User: Which surface does the binder cover on this flavodoxin-like domain-containing protein from Veillonella montpellierensis?

The target sequence, possibly one domain of the protein: MNEIAVVYSTLTGNTKLVAEAVAKALDTTAIFDVKEAPDVSAYDKICVGYWVDRGTADASTRDFMATLHEKEVFVFGTLGANPLSPHGEHSKVAAAGCVPADCHVVGSFICQGKIDPKIIEMFKKMPLTNSHAATEENQQLWADAESHPNEEDLQAAMTAARAAFHK

The starting minibinder, 70 residues long: QPPLTPLQQELFDKFKEFYLQLSDFFYDVDEEMIRQFVRQYFAKYGGSGELTEATVENFVLFFMNEADKR

The two are predicted to dock like this:
Amino acid sequence: MNEIAVVYSTLTGNTKLVAEAVAKALDTTAIFDVKEAPDVSAYDKICVGYWVDRGTADASTRDFMATLHEKEVFVFGTLGANPLSPHGEHSKVAAAGCVPADCHVVGSFICQGKIDPKIIEMFKKMPLTNSHAATEENQQLWADAESHPNEEDLQAAMTAARAAFHK
Amino acid sequence: QPPLTPLQQELFDKFKEFYLQLSDFFYDVDEEMIRQFVRQYFAKYGGSGELTEATVENFVLFFMNEADKR
């Protein structure tokens, strides 16, 4: 019997991978893509997964969050950019802030997801004055991101989810 | 500002779908700024009859360069 539901929005699959790890960590089979318009009224505890769109949770996630009432919510997300950057930290805070005031955010997590190779190829065409140009540093960051979300990310998400719900 | 021409609107619409993958890297941009970048692109490079994939890619590169200058 499922005590906790996991609802995620995903653009390219990164957030789905994290959502699956979170569901496994919490022993729940109640995992839904937000596009399914799941009815979560029976659950007091919700995990909500987003991808970062302009420094906050994506629109589908925000629309779903707006429907929540008197829930305990664990918020998790993915972004292609560096999660440890100021942008990554701001996005994590802003996304958790989309949870309605009558809910209780019990935890928040963010990690890097895989960057579409098409995007990297376009970065490589930028002049060196561009922040995303193919400098040695950026090329290393893109190479590191290729494997994300990796096992370390998934384990961190699982740990955060268990901590959020005292499991 | 005048409304986008039909060709400009088509580029804007195609670009917005692609922008979803860029919005994590170029996040200080709203729809009106994207419209202005489309206008600027056409003012600089002109537009001829039909929108090609090459034109869309060239606009993506133009956008990435101009948005970064902000």
């Amino acid at each position: 019997m499922n005590e906790i539901a996991v609802v995620y929005s995903t653009l390219t699959g990164n957030t789905k991978l994290v959502a699956e790890a979170v569901a496994k960590a919490l022993d729940t089979t109640a995992i839904f893509d937000v596009k399914e318009a799941p009815d979560v009224s029976a659950y007091d505890k919700i995990c909500v997964g987003y991808w970062v769109d302009r420094g906050t949770a994506d629109a589908s996630t925000r629309d779903f969050m707006a429907t929540l009432h008197e829930k305990e919510v664990f918020v998790f997300g993915t972004l292609g950019a560096n999660p440890l950057s100021p942008h990554g930290e701001h996005s994590k805070v802003a996304a958790a802030g989309c949870v309605p005031a009558d809910c209780h955010v019990v935890g928040s997590f963010i990690c890097q997801g895989k960057i579409d190779p098409k995007i990297i190829e376009m970065f490589k065409k930028m002049p060196l004055t561009n922040s995303h140009a193919a400098t040695e540093e950026n090329q290393q960051l893109w190479a590191d991101a290729e494997s994300h979300p990796n096992e370390e990310d998934l384990q961190a998400a699982m740990t955060a989810a268990r901590a959020a719900f005292h499991k | 500002q005048p409304p986008l021409t039909p060709l400009q609107q088509e580029l804007f619409d195609k670009f917005k779908e692609f922008y979803l993958q860029l919005s994590d890297f170029f996040y200080d941009v709203d729809e009106e700024m994207i419209r202005q970048f489309v206008r600027q692109y056409f003012a600089k490079y002109g537009g001829s009859g039909e929108l090609t994939e090459a034109t869309v890619e060239n606009f993506v590169l133009f956008f990435m360069n101009e948005a970064d200058k902000r």

Advisor: It covers a largely nonpolar helical face formed by the target's I119, M122 and F123, together with nearby loops carrying D53, R54, G80, A81, N130 and S131. The binder approaches mainly through its short second helix, the flanking loops and its fourth helix. All structures and outcomes here are computed predictions, with no measured affinities behind them.

User: Each round changes the binder and is compared with the current lead, initially the starting design. What does F25I + L61H do?

Advisor: The pair is predicted to be strongly damaging. In the binder's second helix, F25 lies against the target's G80, A81, I115, F123 and H132, whereas isoleucine reaches only F123. In the fourth helix, histidine loses leucine's contacts with target M122 and K125. Reduced nonpolar contact probably hurts, though either change could be responsible.

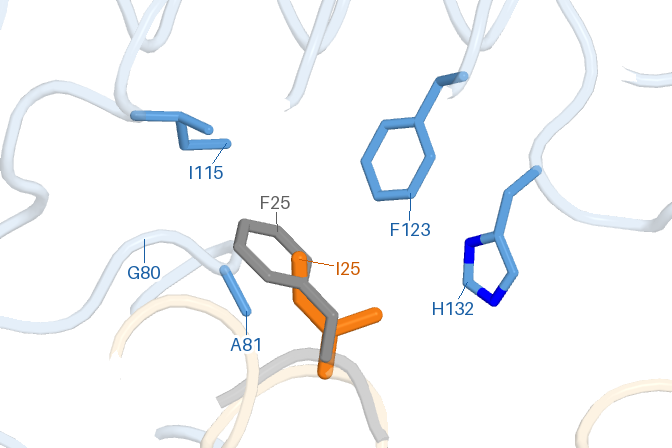
F25I beside target G80, A81, I115, F123 and H132, with the old side chain gray, the new one orange and target residues blue. The close-ups each come from a single predicted structure, whose polar contacts are dashed; the discussion ignores those that don't recur across predictions.

User: What about N65E?

Advisor: It is predicted to be tolerated, with no real gain, so it is not kept. This fourth-helix position touches target P127, and glutamate adds M126 without finding a charged partner.

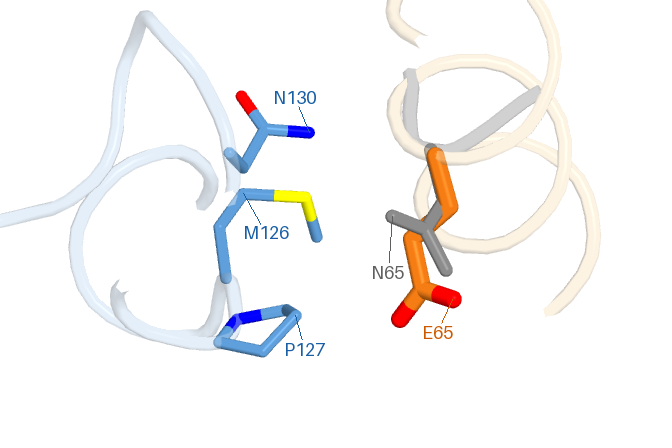
N65E with target M126, P127 and N130.

User: And F18E + D68E?

Advisor: These are predicted to be advantageous, and both enter the current lead. First-helix F18 rests against target K118, I119 and M122. Glutamate forms a salt bridge with K118, while binder Y19 leaves target R54 and takes over the ring's former contacts. Near the binder's end, E68 preserves aspartate's hydrogen bonds to target S131. The credit cannot be divided between the changes.

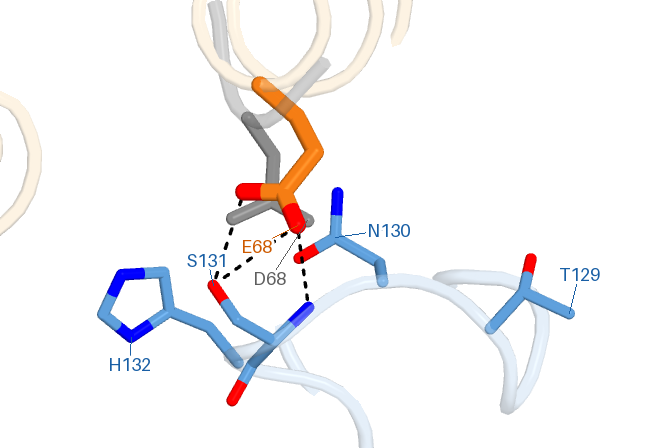
D68E with target T129, N130, S131 and H132.

User: How does E57T + N65R fare?

Advisor: The prediction is that it is damaging, so the current lead stands. Fourth-helix E57 pairs with target K125, and the short, neutral threonine keeps only the contact with M122. Arginine at 65 merely grazes target M126. The lost salt bridge is a plausible cause, though it is not tested separately.

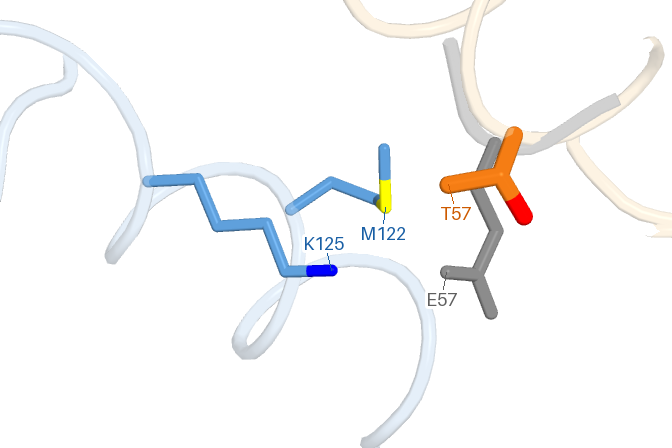
E57T with target M122 and K125.

User: What follows from F26L + N65H?

Advisor: A strongly damaging effect is predicted. F26, in the loop after the binder's second helix, leans against target H132. Leucine gives that up and makes a backbone hydrogen bond with target G55, while binder M64 loses target M122. Histidine at 65 hardly reaches the target. The ring at 26 may help position the loop.

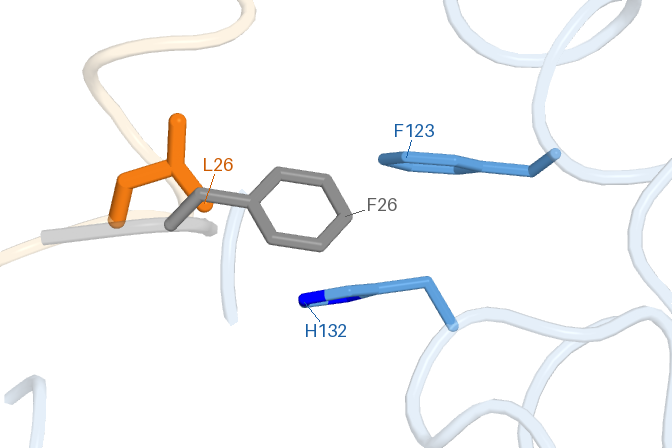
F26L with target F123 and H132.

User: And L61F + M64Q?

Advisor: This combination is predicted to be severely damaging. In the current lead, these fourth-helix residues together cover target M122, F123, K125 and M126. The variant has no reliable modelled placement, so its contacts cannot explain the result. A bulkier ring and a polar amide may fit this greasy patch poorly.

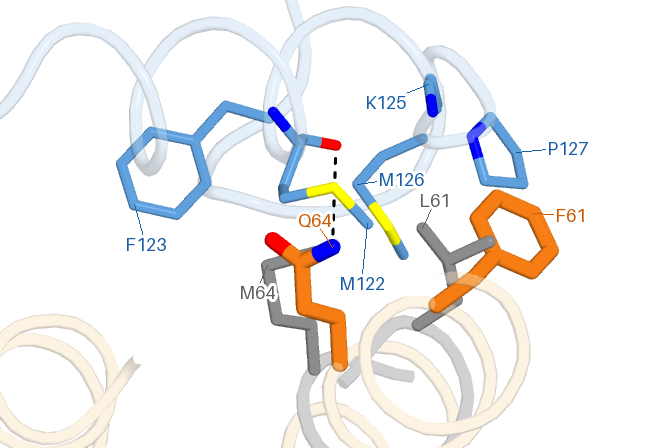
M64Q and L61F with target M122, F123, K125, M126 and P127.

User: What happens with Y19F + D24S?

Advisor: They are predicted to be very damaging. Phenylalanine keeps tyrosine's contacts with target K118, I119 and M122. Second-helix D24, however, hydrogen-bonds to the target's G80 and A81 backbone and to H87, and serine retains only a bond from its own backbone to H87. Carboxylates suit loops with exposed backbone NH groups, so position 24 is the likelier cause.

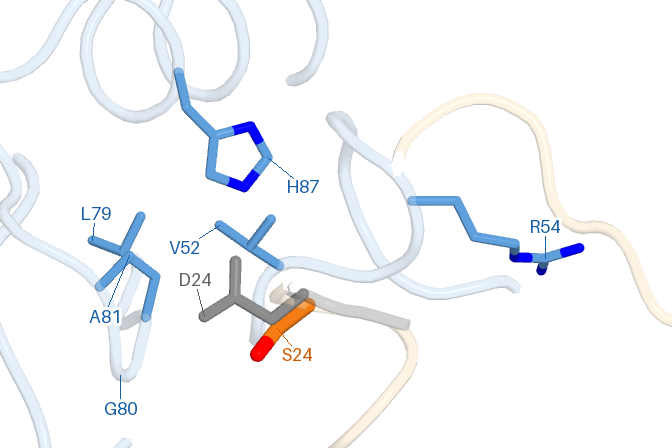
D24S with target V52, R54, L79, G80, A81 and H87.

User: How about D24L + Y27G?

Advisor: That pair is predicted to be damaging. Leucine cannot make aspartate's side-chain hydrogen bonds and settles against target W51 and D53. Glycine removes a loop ring that contacts target R54 and H87. Binder S23 also loses its bonds to target D53 and R54, suggesting that the whole segment shifts.

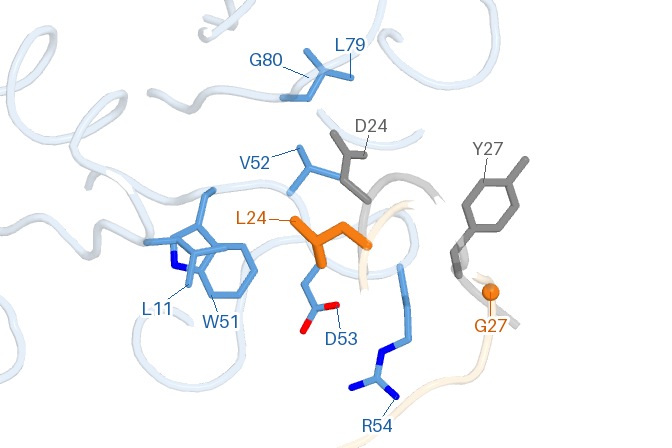
D24L and Y27G with target L11, W51, V52, D53, R54, L79 and G80.

User: What is expected of Q21F + M64I?

Advisor: It is predicted to be heavily damaging. Second-helix Q21 hydrogen-bonds to the backbone of target K114 and D116, while phenylalanine offers only packing against L11, T12, D116 and I119. Isoleucine keeps methionine's partners at 64, but binder D24 loses bonds to target A81 and H87. Added nonpolar contact apparently fails to repay the polar losses.

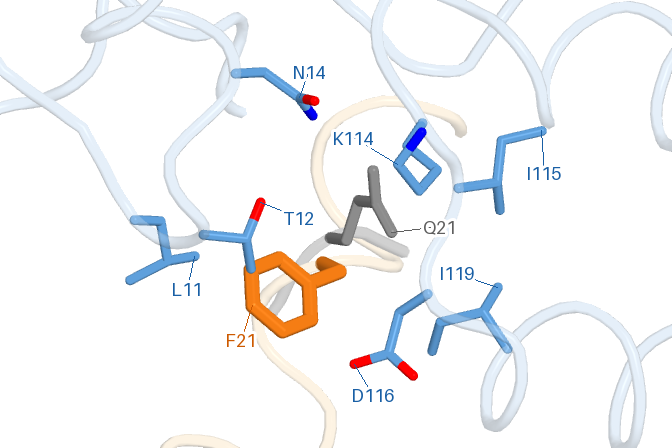
Q21F with target L11, T12, N14, K114, I115, D116 and I119.

User: And D24E + F25I?

Advisor: Together they are predicted to be strongly damaging. Both positions leave the target's G80 and A81 for W51, and binder F26 moves onto target I115, I119 and F123. The longer glutamate pairs with target R54 but also sits near negatively charged D53. Keeping the charge at 24 does not preserve the pose here, although F25I may be what shifts it.

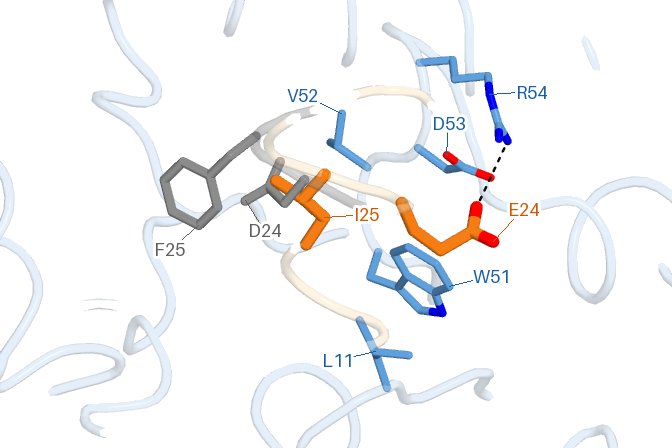
D24E and F25I with target L11, W51, V52, D53 and R54, the old binder laid onto the new pose.

User: What does F26I + E68R do?

Advisor: The predicted effect is severely damaging. Isoleucine only brushes target H132 and nearby residues, and binder F25 loses its backbone bond to H132. Arginine still touches target N130 but drops glutamate's bonds to S131. Either loss could loosen the hold on this target loop.

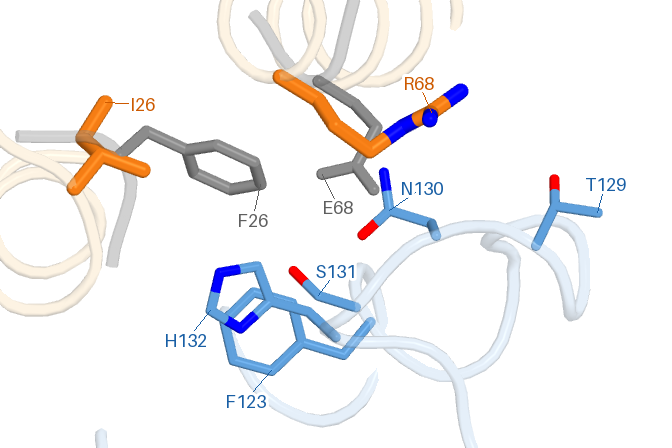
E68R and F26I with target F123, T129, N130, S131 and H132.

User: What about S23V?

Advisor: On its own, it is predicted to be damaging. Second-helix S23 hydrogen-bonds to target D53 and, backbone to backbone, to R54. Valine touches both but makes neither bond, and neighbouring D24 loses bonds to target A81 and H87. A small hydroxyl side chain seems to keep this segment seated.

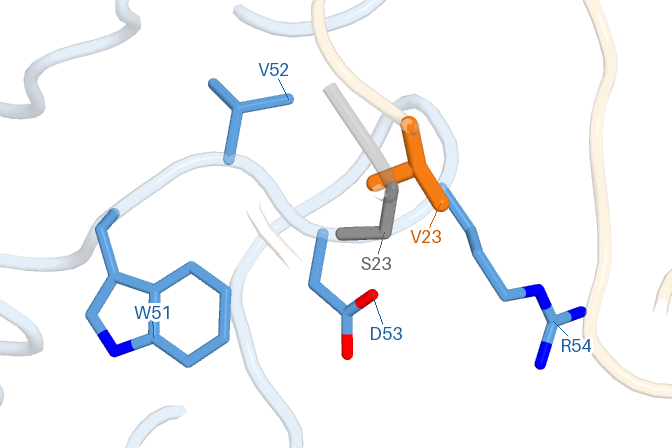
S23V with target W51, V52, D53 and R54.

User: And Y27P + E68D?

Advisor: These are predicted to be damaging. Proline keeps the contact with target H87 but loses R54, and binder S23 and D24 lose bonds to the target backbone. Aspartate at 68 still bonds to target S131 and adds a bond to N130. That points tentatively to proline distorting the loop.

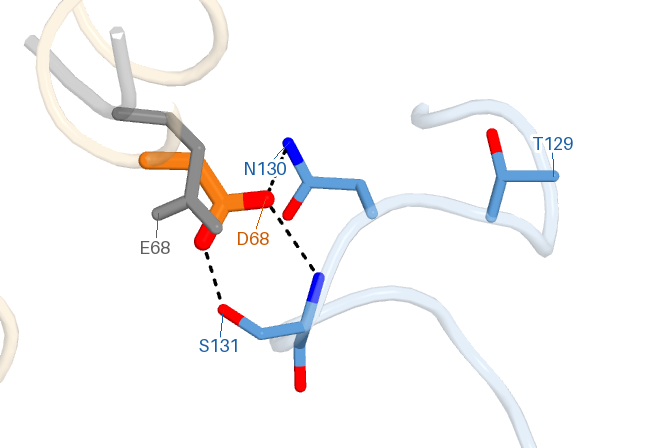
E68D with target T129, N130 and S131.

User: How does V60I + M64Y turn out?

Advisor: It is predicted to be very damaging. V60 and M64 both meet target M122, with M64 also reaching F123 and M126. No dependable pose emerges for the variant, so crowding by the larger side chains is only a guess.

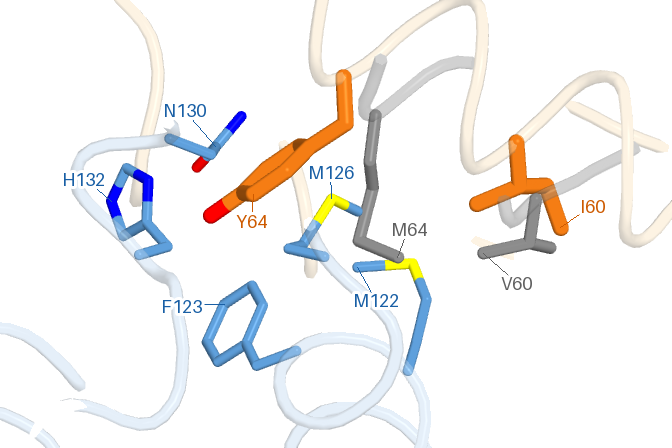
M64Y and V60I with target M122, F123, M126, N130 and H132.

User: What about E68V?

Advisor: This single change is predicted to be damaging. Valine retains contact with target N130 but loses the hydrogen bonds to S131, and binder E18 loses its salt bridge. Aspartate and glutamate both bond to S131, unlike valine or arginine, which suggests that this site favors a carboxylate.

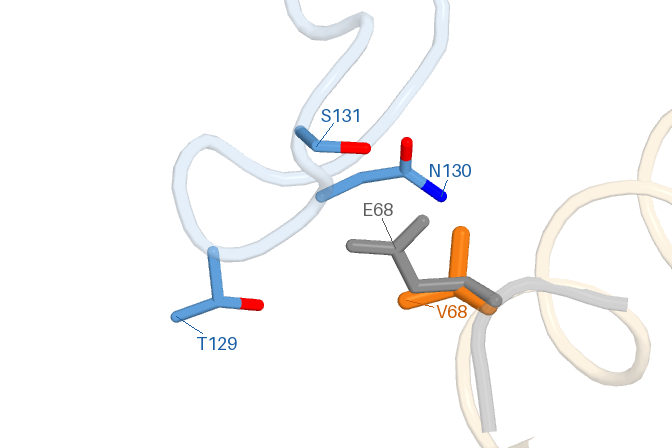
E68V with target T129, N130 and S131.

User: And L20F?

Advisor: It is predicted to be tolerated, leaving the current lead unchanged. At the start of the binder's second helix, the ring keeps leucine's contact with target W51 and adds D53. There appears to be room for bulk but little reward.

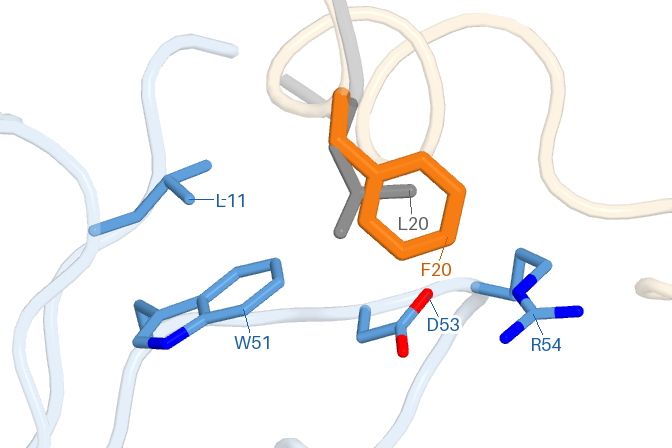
L20F with target L11, W51, D53 and R54.

User: What comes of L20P + N65E?

Advisor: The pair is predicted to be advantageous, and both changes are carried forward. Proline trades target W51 for L11 and may stabilize the start of the helix. Glutamate makes fuller contact with target M126, while binder Q21 gains target I115 and F25 gains I119. The gain comes despite losing E18's salt bridge and D24's side-chain bond to target H87. N65E made little difference earlier, but in another background, so proline cannot take sole credit.

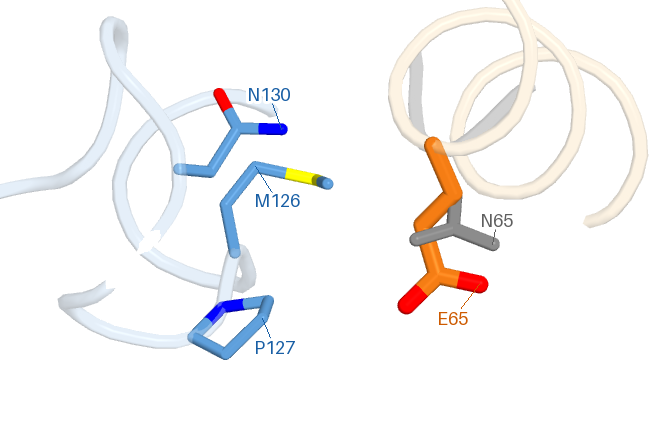
N65E with target M126, P127 and N130.

User: And E31D?

Advisor: This change is predicted to be advantageous and joins the current lead. In the binder's third helix, E31 hardly touches target R54, whereas aspartate forms a salt bridge with it. The shorter side chain presumably places its charge better. The gain survives binder Y27 losing R54 and binder K16 coming near that like charge.

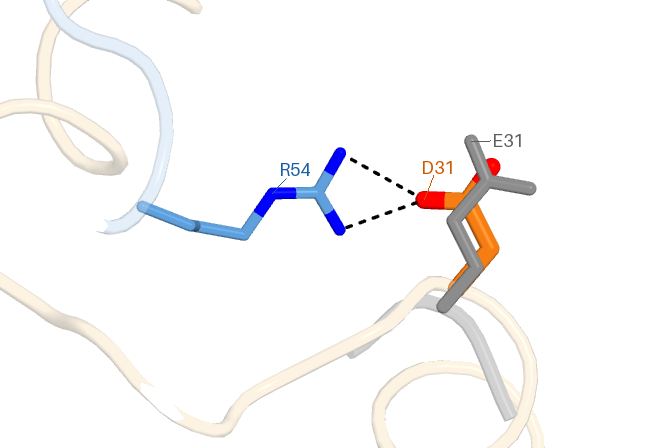
E31D with target R54.

User: Which design is best overall?

Advisor: The one carrying F18E + L20P + E31D + N65E + D68E. It is predicted to be far better than the start, with a confidently modelled interface.

Its sequence is: QPPLTPLQQELFDKFKEEYPQLSDFFYDVDDEMIRQFVRQYFAKYGGSGELTEATVENFVLFFMEEAEKR

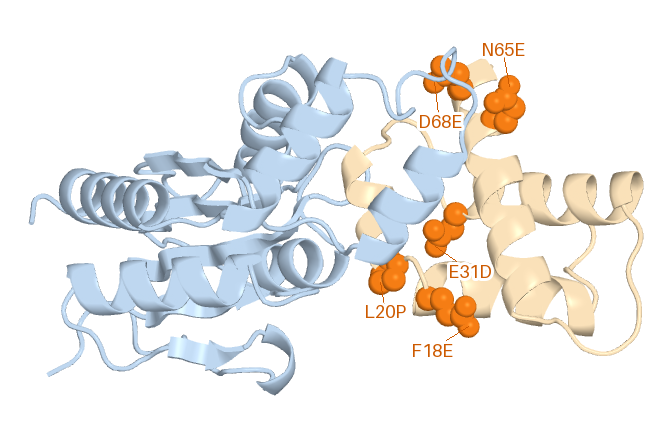
The whole final complex, with the target pale blue, the binder pale orange and side chains that differ from the start as orange spheres.

User: What does this target want from a binder?

Advisor: The predictions favor a short helix that fits the target's loops precisely. That means a small hydroxyl at binder position 23 for target D53, aspartate at 24 for the G80 and A81 backbone, and glutamine at 21 for the K114 and D116 backbone. They favor aromatic rings at 19 and 25 against the patch around target I119, and at 26 and 27 beside H132 and H87. Moderately sized nonpolar residues at 60, 61 and 64 cover target M122 and its neighbours.

Around the rim, they favor acidic side chains: D31 for target R54, E57 for K125 and a carboxylate at 68 for S131. Positions 20 and 65 allow some variety.

The predictions discourage swapping hydrogen-bonding side chains at 21, 23, 24 or 68 for nonpolar ones, removing the rings at 25 to 27, and putting bulky or polar residues at 60, 61 or 64. The evidence is most direct at 23, 31 and 68, where single changes isolate the effect, while the other preferences are largely inferred from paired changes.